Student: How does a binder grip a site where lysines and arginines surround a few hydrophobic side chains? That is the problem posed by this acyl-ACP thioesterase from Clostridia.

The target sequence is: MVQAGYEESRKISYFQVDGNRLMTPAALLSDLQEAAINHSDVLGYSVEYLTQKQAGWAVLNWHLEVGRMPKLGETITIQTWCEKCRRMQAIRCFSVLDEKNEVILKGISRWIFMDLEKRKPTNISEEMVLRYHSGQDSAIPGEKFLMPKEGEGVAAVIRSLEITRRDMDTNGHANNVKYLEWAMDDVPDEIYDKMQLVDVRIVYRKECVRGAEIGIKTYIKMTDQGREVLTFITDKEQAVLAEVATLWG

The starting minibinder is: SLEEEMLKQFNGFFKLYQSIDPMSLEDKEDLLLVIEHQIHQLYDPKSDTSKRVYKKMKKKVLK

In silico complex, binder last:
Amino acid sequence: MVQAGYEESRKISYFQVDGNRLMTPAALLSDLQEAAINHSDVLGYSVEYLTQKQAGWAVLNWHLEVGRMPKLGETITIQTWCEKCRRMQAIRCFSVLDEKNEVILKGISRWIFMDLEKRKPTNISEEMVLRYHSGQDSAIPGEKFLMPKEGEGVAAVIRSLEITRRDMDTNGHANNVKYLEWAMDDVPDEIYDKMQLVDVRIVYRKECVRGAEIGIKTYIKMTDQGREVLTFITDKEQAVLAEVATLWG
Amino acid sequence: SLEEEMLKQFNGFFKLYQSIDPMSLEDKEDLLLVIEHQIHQLYDPKSDTSKRVYKKMKKKVLK
């Protein structure tokens, strides 16, 4: 029997919101990743199971189309499914529904299947391909993932920080959600508090470990669709670790 | 050479993608995404070598 997808509901708590009582983008991304983990658990491909088999998923990118962010105390429903699972890659989609069953956010994430022992991409087994098959189309039909190429002009924010214990995931690398959190910290108050987030795109380039010092540079650009905030996160050798782009309308 | 090692690795991915079934344009774009990710993860994406390797693979894959 093919499982078409997975859904779960949750109430937005005080720990997930900012001073405006809106769910933060990082908190939302955390909830989306948890739903994906729970779906894989139901399918029989838990993180624990895959790790025992020396396999695992690495996320390549996220794209979120934001209608609105949930409010404190609101109940949301997260729906998730794999639109594609074949060769070395999966595309996992999300829809977030409000209490009226209206879609308030759509997401696409792209993943590469890894051999953890050899530290390289590997094939998804035919059994896994069949188990993940949903028959559902993309959450964002016609989507093509593109990042702004480079920051233009002078960086609005330049800073550094050290990655510590609280930034780590269970694999000993910086938690993927942390990159979004750090980028959001650099969004100026006049944008964050007075404009609406409409789009989030994240590319993960290179993993980093505890104790690493990272550099963060943030650029702001006016576009015909609103304010574009682009953040580059680099290691001490200036290799890009992640890129975060947000669009505010 | 480093370029030869990179091309061997990425041509290996290309052969794998070809061996399963015919590649759509979407499949080709997906493969290029994997190659780009691996360049950033394992090599220096700003080097002349990496730029040259990516250009060669893009031409071969999209052909």

Tutor: It has to accommodate both charge and nonpolar surface, here using two helices and their connecting loop. All the structures and binding changes we discuss are computed, not measured.

Student: Does Glu29→Ile/His40→Trp, in the binder's second helix, loosen its hold?

Tutor: Yes, the predicted hold is far weaker. Glu29 originally forms a salt bridge with target Lys144, and His40 rests against target Arg205. The mutant cannot be placed reliably on the target, so contacts cannot tell us which substitution is responsible. The starting design remains the incumbent, our best so far.

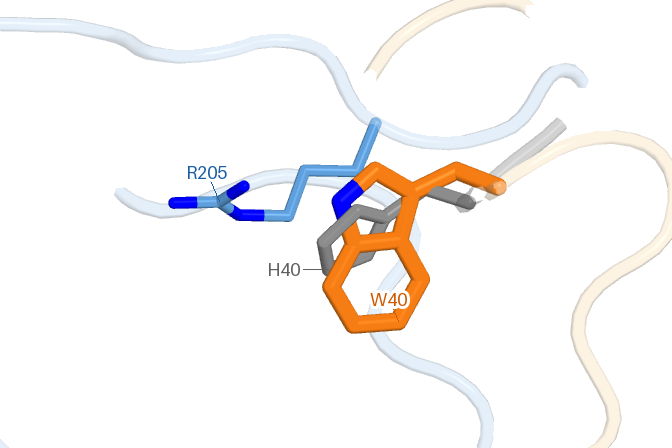
His40→Trp beside target Arg205, with the old side chain gray, the new one orange and target residues blue. The close-ups each come from a single predicted structure, whose polar contacts are dashed; some don't hold up in repeat predictions, and the text doesn't count them.

Student: True or false: Phe14→Ile changes binding very little.

Tutor: True, as modelled. Neither side chain makes a lasting target contact from this first-helix position, which probably explains the indifference. The incumbent keeps Phe14.

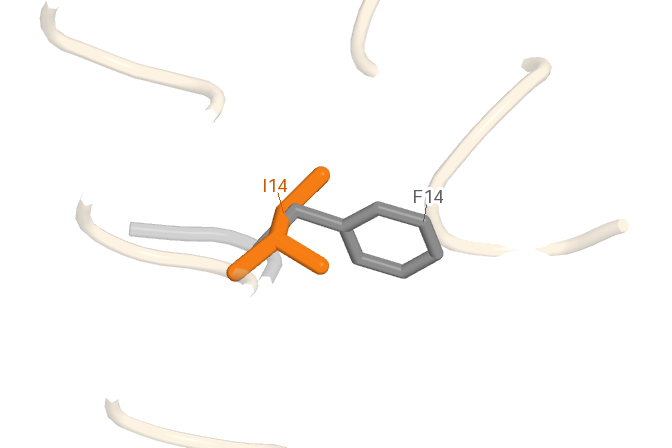
Phe14→Ile, with no target residue near enough to draw.

Student: If the incumbent acquires Glu26→Trp, which way does binding move?

Tutor: Downward, in the prediction, so Glu26 stays. On the second helix, tryptophan lies against target Lys84 and Ile91 but gives up glutamate's salt bridge to Lys84. That pairing seems worth more than the added packing, even with the target's like-charged Glu83 nearby.

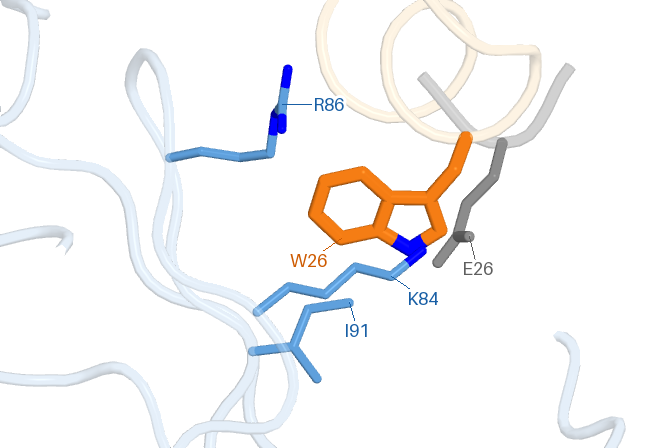
Glu26→Trp with target Lys84, Arg86 and Ile91.

Student: Does His40→Tyr reduce the hold?

Tutor: Yes, the computed hold is reduced, and His40 stays. Tyrosine reaches beyond target Arg205 to Lys206 and Val240, hydrogen-bonding to the Val240 backbone. However, binder Gln41 switches backbone partners, and binder Tyr17 loses its hydrogen bond to target Gln89. The extra reach may come at the expense of the surrounding fit.

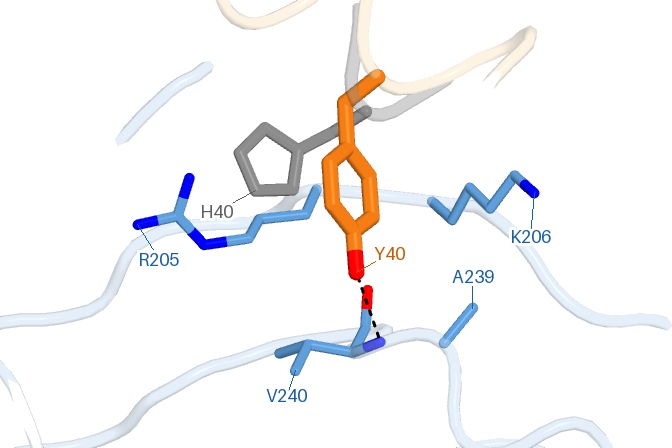
His40→Tyr with target Arg205, Lys206, Ala239 and Val240.

Student: True or false: Tyr17→Ser makes little difference.

Tutor: False; predicted binding improves, and this mutant becomes the incumbent. Serine, in the first helix, keeps the backbone hydrogen bond to target Arg87 while shedding tyrosine's packing against Arg87 and Met88 and its bond to Gln89. Binder Leu16 gains a backbone hydrogen bond to target Asn123, so perhaps a smaller side chain lets the helix settle better.

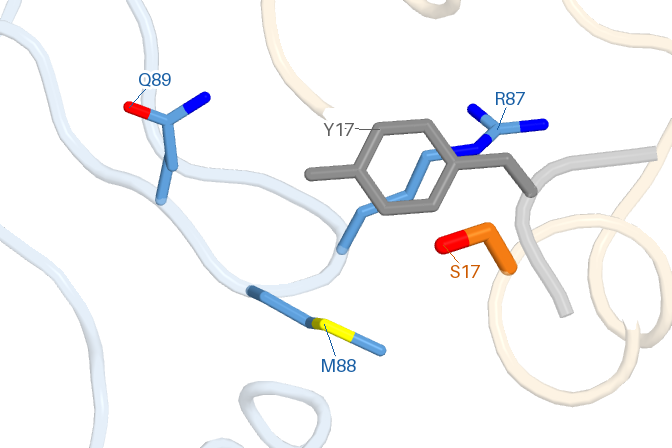
Tyr17→Ser with target Arg87, Met88 and Gln89.

Student: Where would Ser17→Leu/Glu26→Asp take binding?

Tutor: Sharply downward, by prediction, so neither is kept. Leucine adds packing against target Arg87 and Met88, but binder Leu16 loses hold of target Met88 and Asn123. Meanwhile the shorter aspartate only grazes target Lys84, without a salt bridge. Bulk at one position and insufficient reach at the other could both contribute.

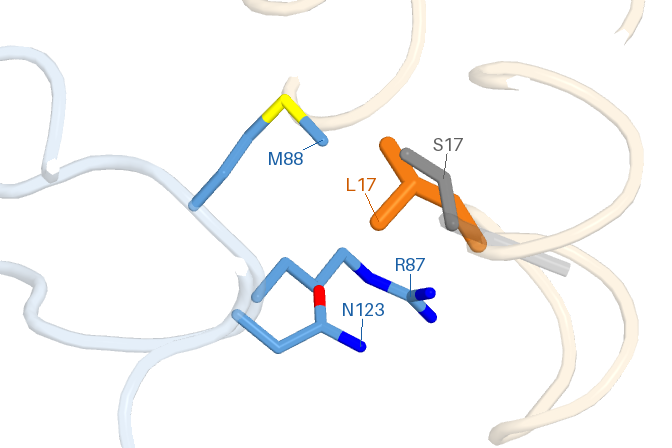
Ser17→Leu with target Arg87, Met88 and Asn123.

Student: Does Met23→Trp, in the loop, weaken the grip?

Tutor: Yes, the modelled grip weakens, so Met23 stays. Methionine only brushes target Arg87, whereas tryptophan presses against it, and binder Asp21 loses its links to target Arg86 and Arg87. The large ring may disturb how the loop sits.

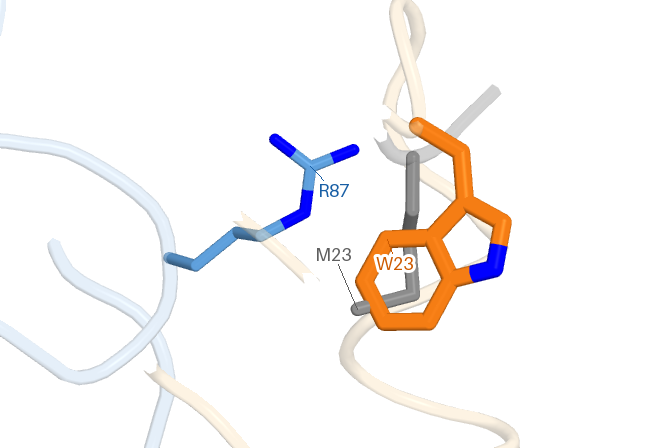
Met23→Trp beside target Arg87.

Student: True or false: Asp21→Leu/Asp30→Thr leaves binding much as it is.

Tutor: False; predicted binding deteriorates, and the incumbent stands. Loop position 21 loses salt bridges to target Arg86 and Arg87, while position 30, in the second helix, loses one to target Lys84. Removing two acids from beside a basic surface is a plausible cause, but this pair cannot apportion the cost.

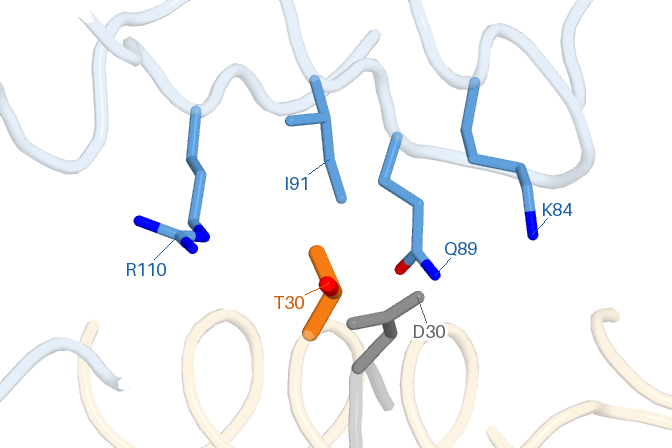
Asp30→Thr with target Lys84, Gln89, Ile91 and Arg110.

Student: Suppose the incumbent takes Gln41→Val. Where does binding go?

Tutor: Probably nowhere; the prediction stays flat, and Gln41 remains. This second-helix glutamine lies against target Lys206 and hydrogen-bonds to the backbone of target Glu207. Valine scarcely reaches Arg205 and Lys206 there, suggesting that glutamine's contacts add little overall.

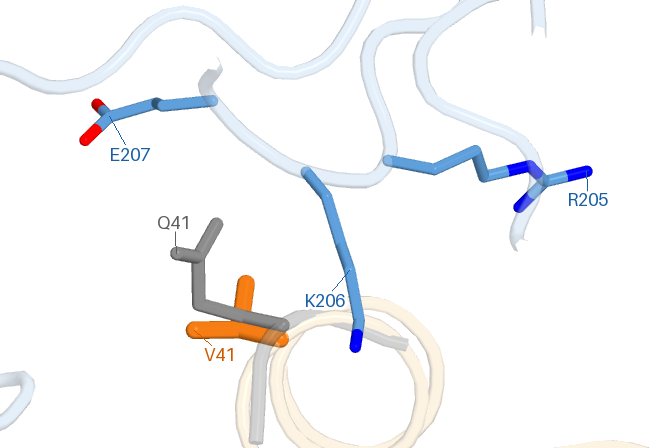
Gln41→Val with target Arg205, Lys206 and Glu207.

Student: Does Leu33→Ile reduce the hold?

Tutor: No, the predicted hold becomes firmer, giving a new incumbent. Leucine hardly meets target Arg110, but isoleucine packs against it, and binder Asp30, a turn away on the second helix, gains a salt bridge to that arginine. Moving the side chain's branch nearer the backbone may let packing and charge pairing work together.

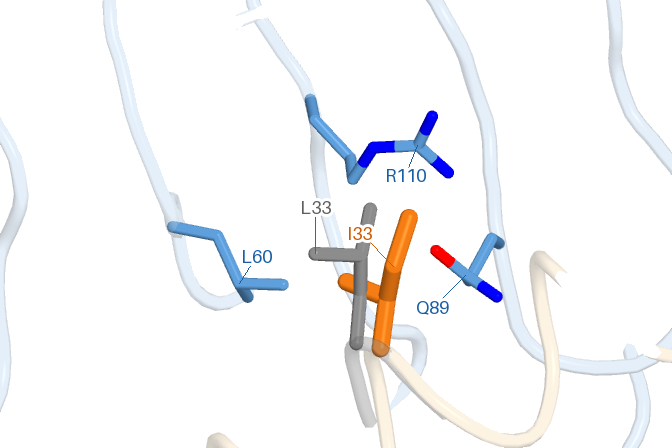
Leu33→Ile with target Leu60, Gln89 and Arg110.

Student: True or false: on this incumbent, His40→Tyr changes binding very little.

Tutor: True, in the prediction, and His40 is retained. Either ring simply rests on target Arg205. Tyrosine's earlier reach to target Val240 is absent, as is the penalty, so its effect apparently depends on the rest of the binder.

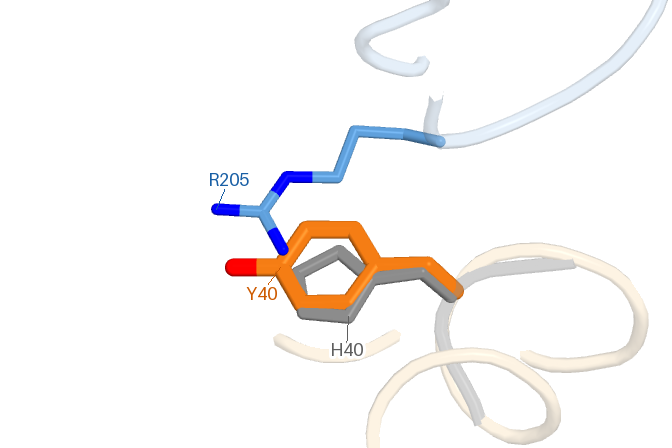
His40→Tyr beside target Arg205.

Student: Which direction would Gln38→Ile move binding?

Tutor: Downward, as computed, so Gln38 stays. Both second-helix side chains contact target Pro121, but with isoleucine, binder Gln41 loses target Lys206 and Glu207. Since Gln41→Val is tolerated, those losses do not readily explain the decline.

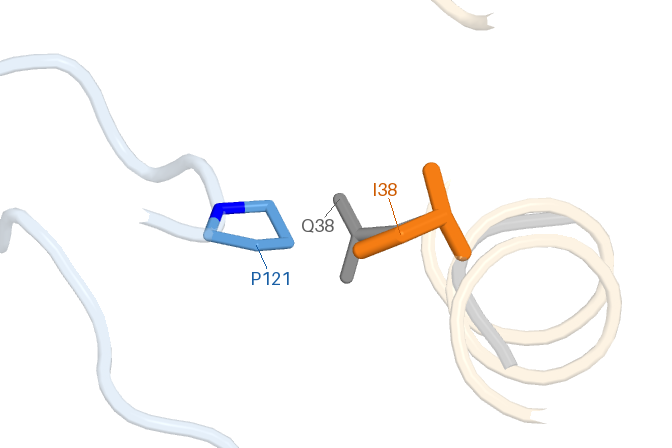
Gln38→Ile beside target Pro121.

Student: Does Leu16→Gln loosen the binder?

Tutor: No, the expected hold is about the same, and Leu16 remains. Glutamine preserves the first helix's contact with target Met88 and its backbone hydrogen bond to target Asn123. Packing against Asn123 disappears, apparently at little cost.

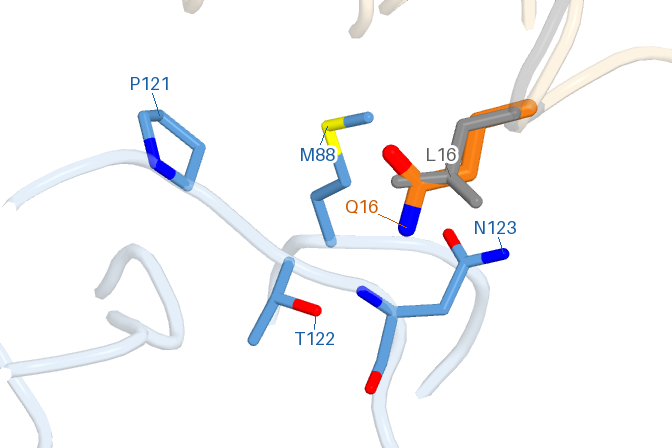
Leu16→Gln with target Met88, Pro121, Thr122 and Asn123.

Student: True or false: Asp21→Ala has little effect on binding.

Tutor: True, as predicted, so the incumbent is unchanged. Alanine forfeits the salt bridges to target Arg86 and Arg87 but keeps the backbone hydrogen bond to Arg87, and binder Pro22 adds another. The loop seems able to manage through its backbone. That casts suspicion on threonine in Asp21→Leu/Asp30→Thr, although leucine need not behave like alanine.

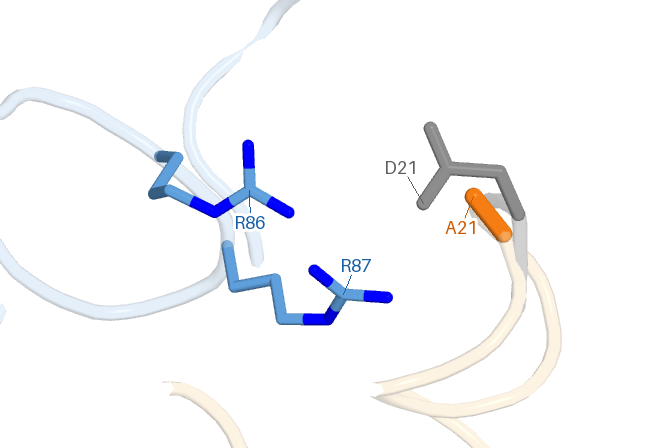
Asp21→Ala with target Arg86 and Arg87.

Student: If the incumbent acquires Asp30→Gln, where does binding move?

Tutor: Downward, by prediction, and Asp30 stays. Aspartate pairs with target Lys84 and Arg110, whereas neutral glutamine lies against target Gln89 and Ile91. Binder Ile33 also loses its packing on Arg110. Unlike the acid at 21, this one appears to matter, perhaps because it holds two basic side chains next to the packed surface.

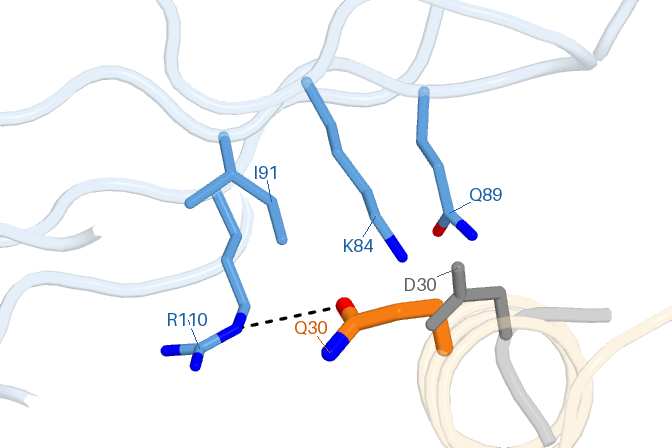
Asp30→Gln with target Lys84, Gln89, Ile91 and Arg110.

Student: Does Val34→Ile weaken the hold?

Tutor: No, the modelled hold is essentially unaffected, and Val34 remains. From the second helix, valine meets target Gln89, Ile112 and Pro121. Isoleucine also reaches target Met88, but binder Phe13 and Leu16 lose contact with that methionine, so gain and loss may cancel.

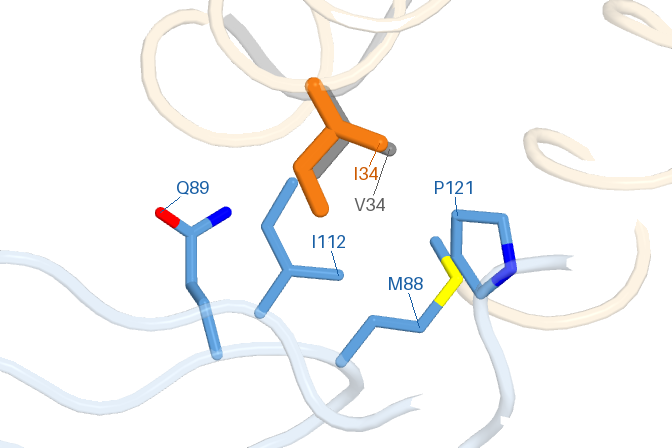
Val34→Ile with target Met88, Gln89, Ile112 and Pro121.

Student: True or false: Val34→Thr hardly alters binding.

Tutor: False; computed binding deteriorates, so valine is kept. Threonine is similar in shape, still touches target Ile112 and Pro121, and hydrogen-bonds to target Gln89. That bond probably fails to repay the cost of taking a hydroxyl out of water and into a largely nonpolar patch.

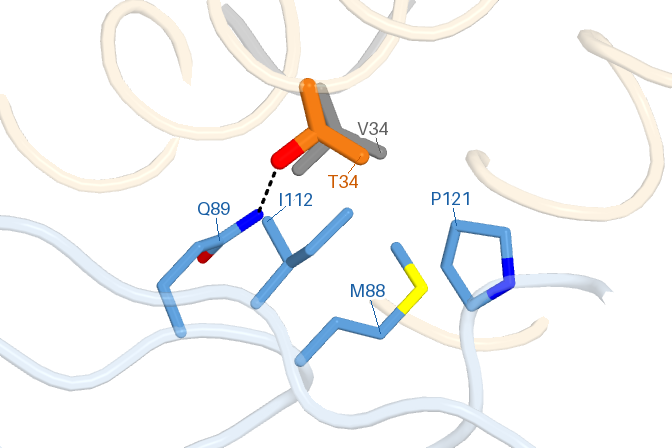
Val34→Thr with target Met88, Gln89, Ile112 and Pro121.

Student: Which way would binding go with Phe13→Leu/Asp21→Gly?

Tutor: Upward, in the prediction, and both enter the incumbent. In the first helix, leucine keeps phenylalanine's contacts with target Met88 and Pro121 but not Lys120. Glycine drops the salt bridges to target Arg86 and Arg87 while retaining the backbone bond to Arg87, which binder Pro22 now also engages. A more compact side chain or a more flexible loop might help, but neither substitution is tested alone.

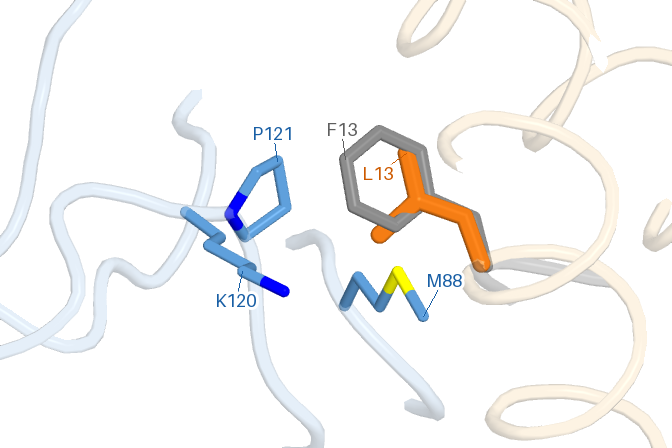
Phe13→Leu with target Met88, Lys120 and Pro121.

Student: Which design ranks highest overall?

Tutor: The one carrying Phe13→Leu/Tyr17→Ser/Asp21→Gly/Leu33→Ile. It is predicted to bind far better than the start, with a confidently modelled interface.

Its sequence is: SLEEEMLKQFNGLFKLSQSIGPMSLEDKEDLLIVIEHQIHQLYDPKSDTSKRVYKKMKKKVLK

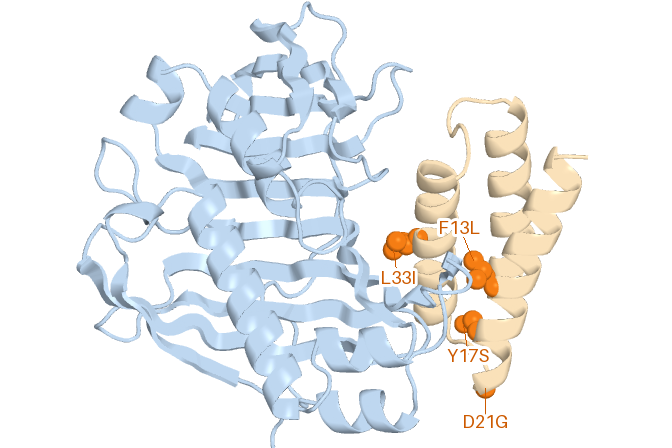
The final complex, with the target pale blue, the binder pale orange and side chains that differ from the start as orange spheres.

Student: What, then, does this target want from a binder?

Tutor: The predictions favor nonpolar packing bordered by well-placed acids. Binder Leu13 and Val34 cover the target's Met88, Ile112 and Pro121 between them, and Ile33 supports target Arg110. Binder Glu26 pairs with target Lys84, and Asp30 with both Lys84 and Arg110. Binder Asp27 pairs with target Arg86 and Arg87, though no substitution tests it. Near that Arg87, the favored binder has small residues at 17 and 21 that make backbone hydrogen bonds.

Binder positions 14, 16 and 41 tolerate the substitutions tried, while a larger ring at 40 brings no benefit. The predictions argue against bulk at 17 or 23, removing the charge at 26 or 30, a polar side chain at 34, and isoleucine in place of Gln38.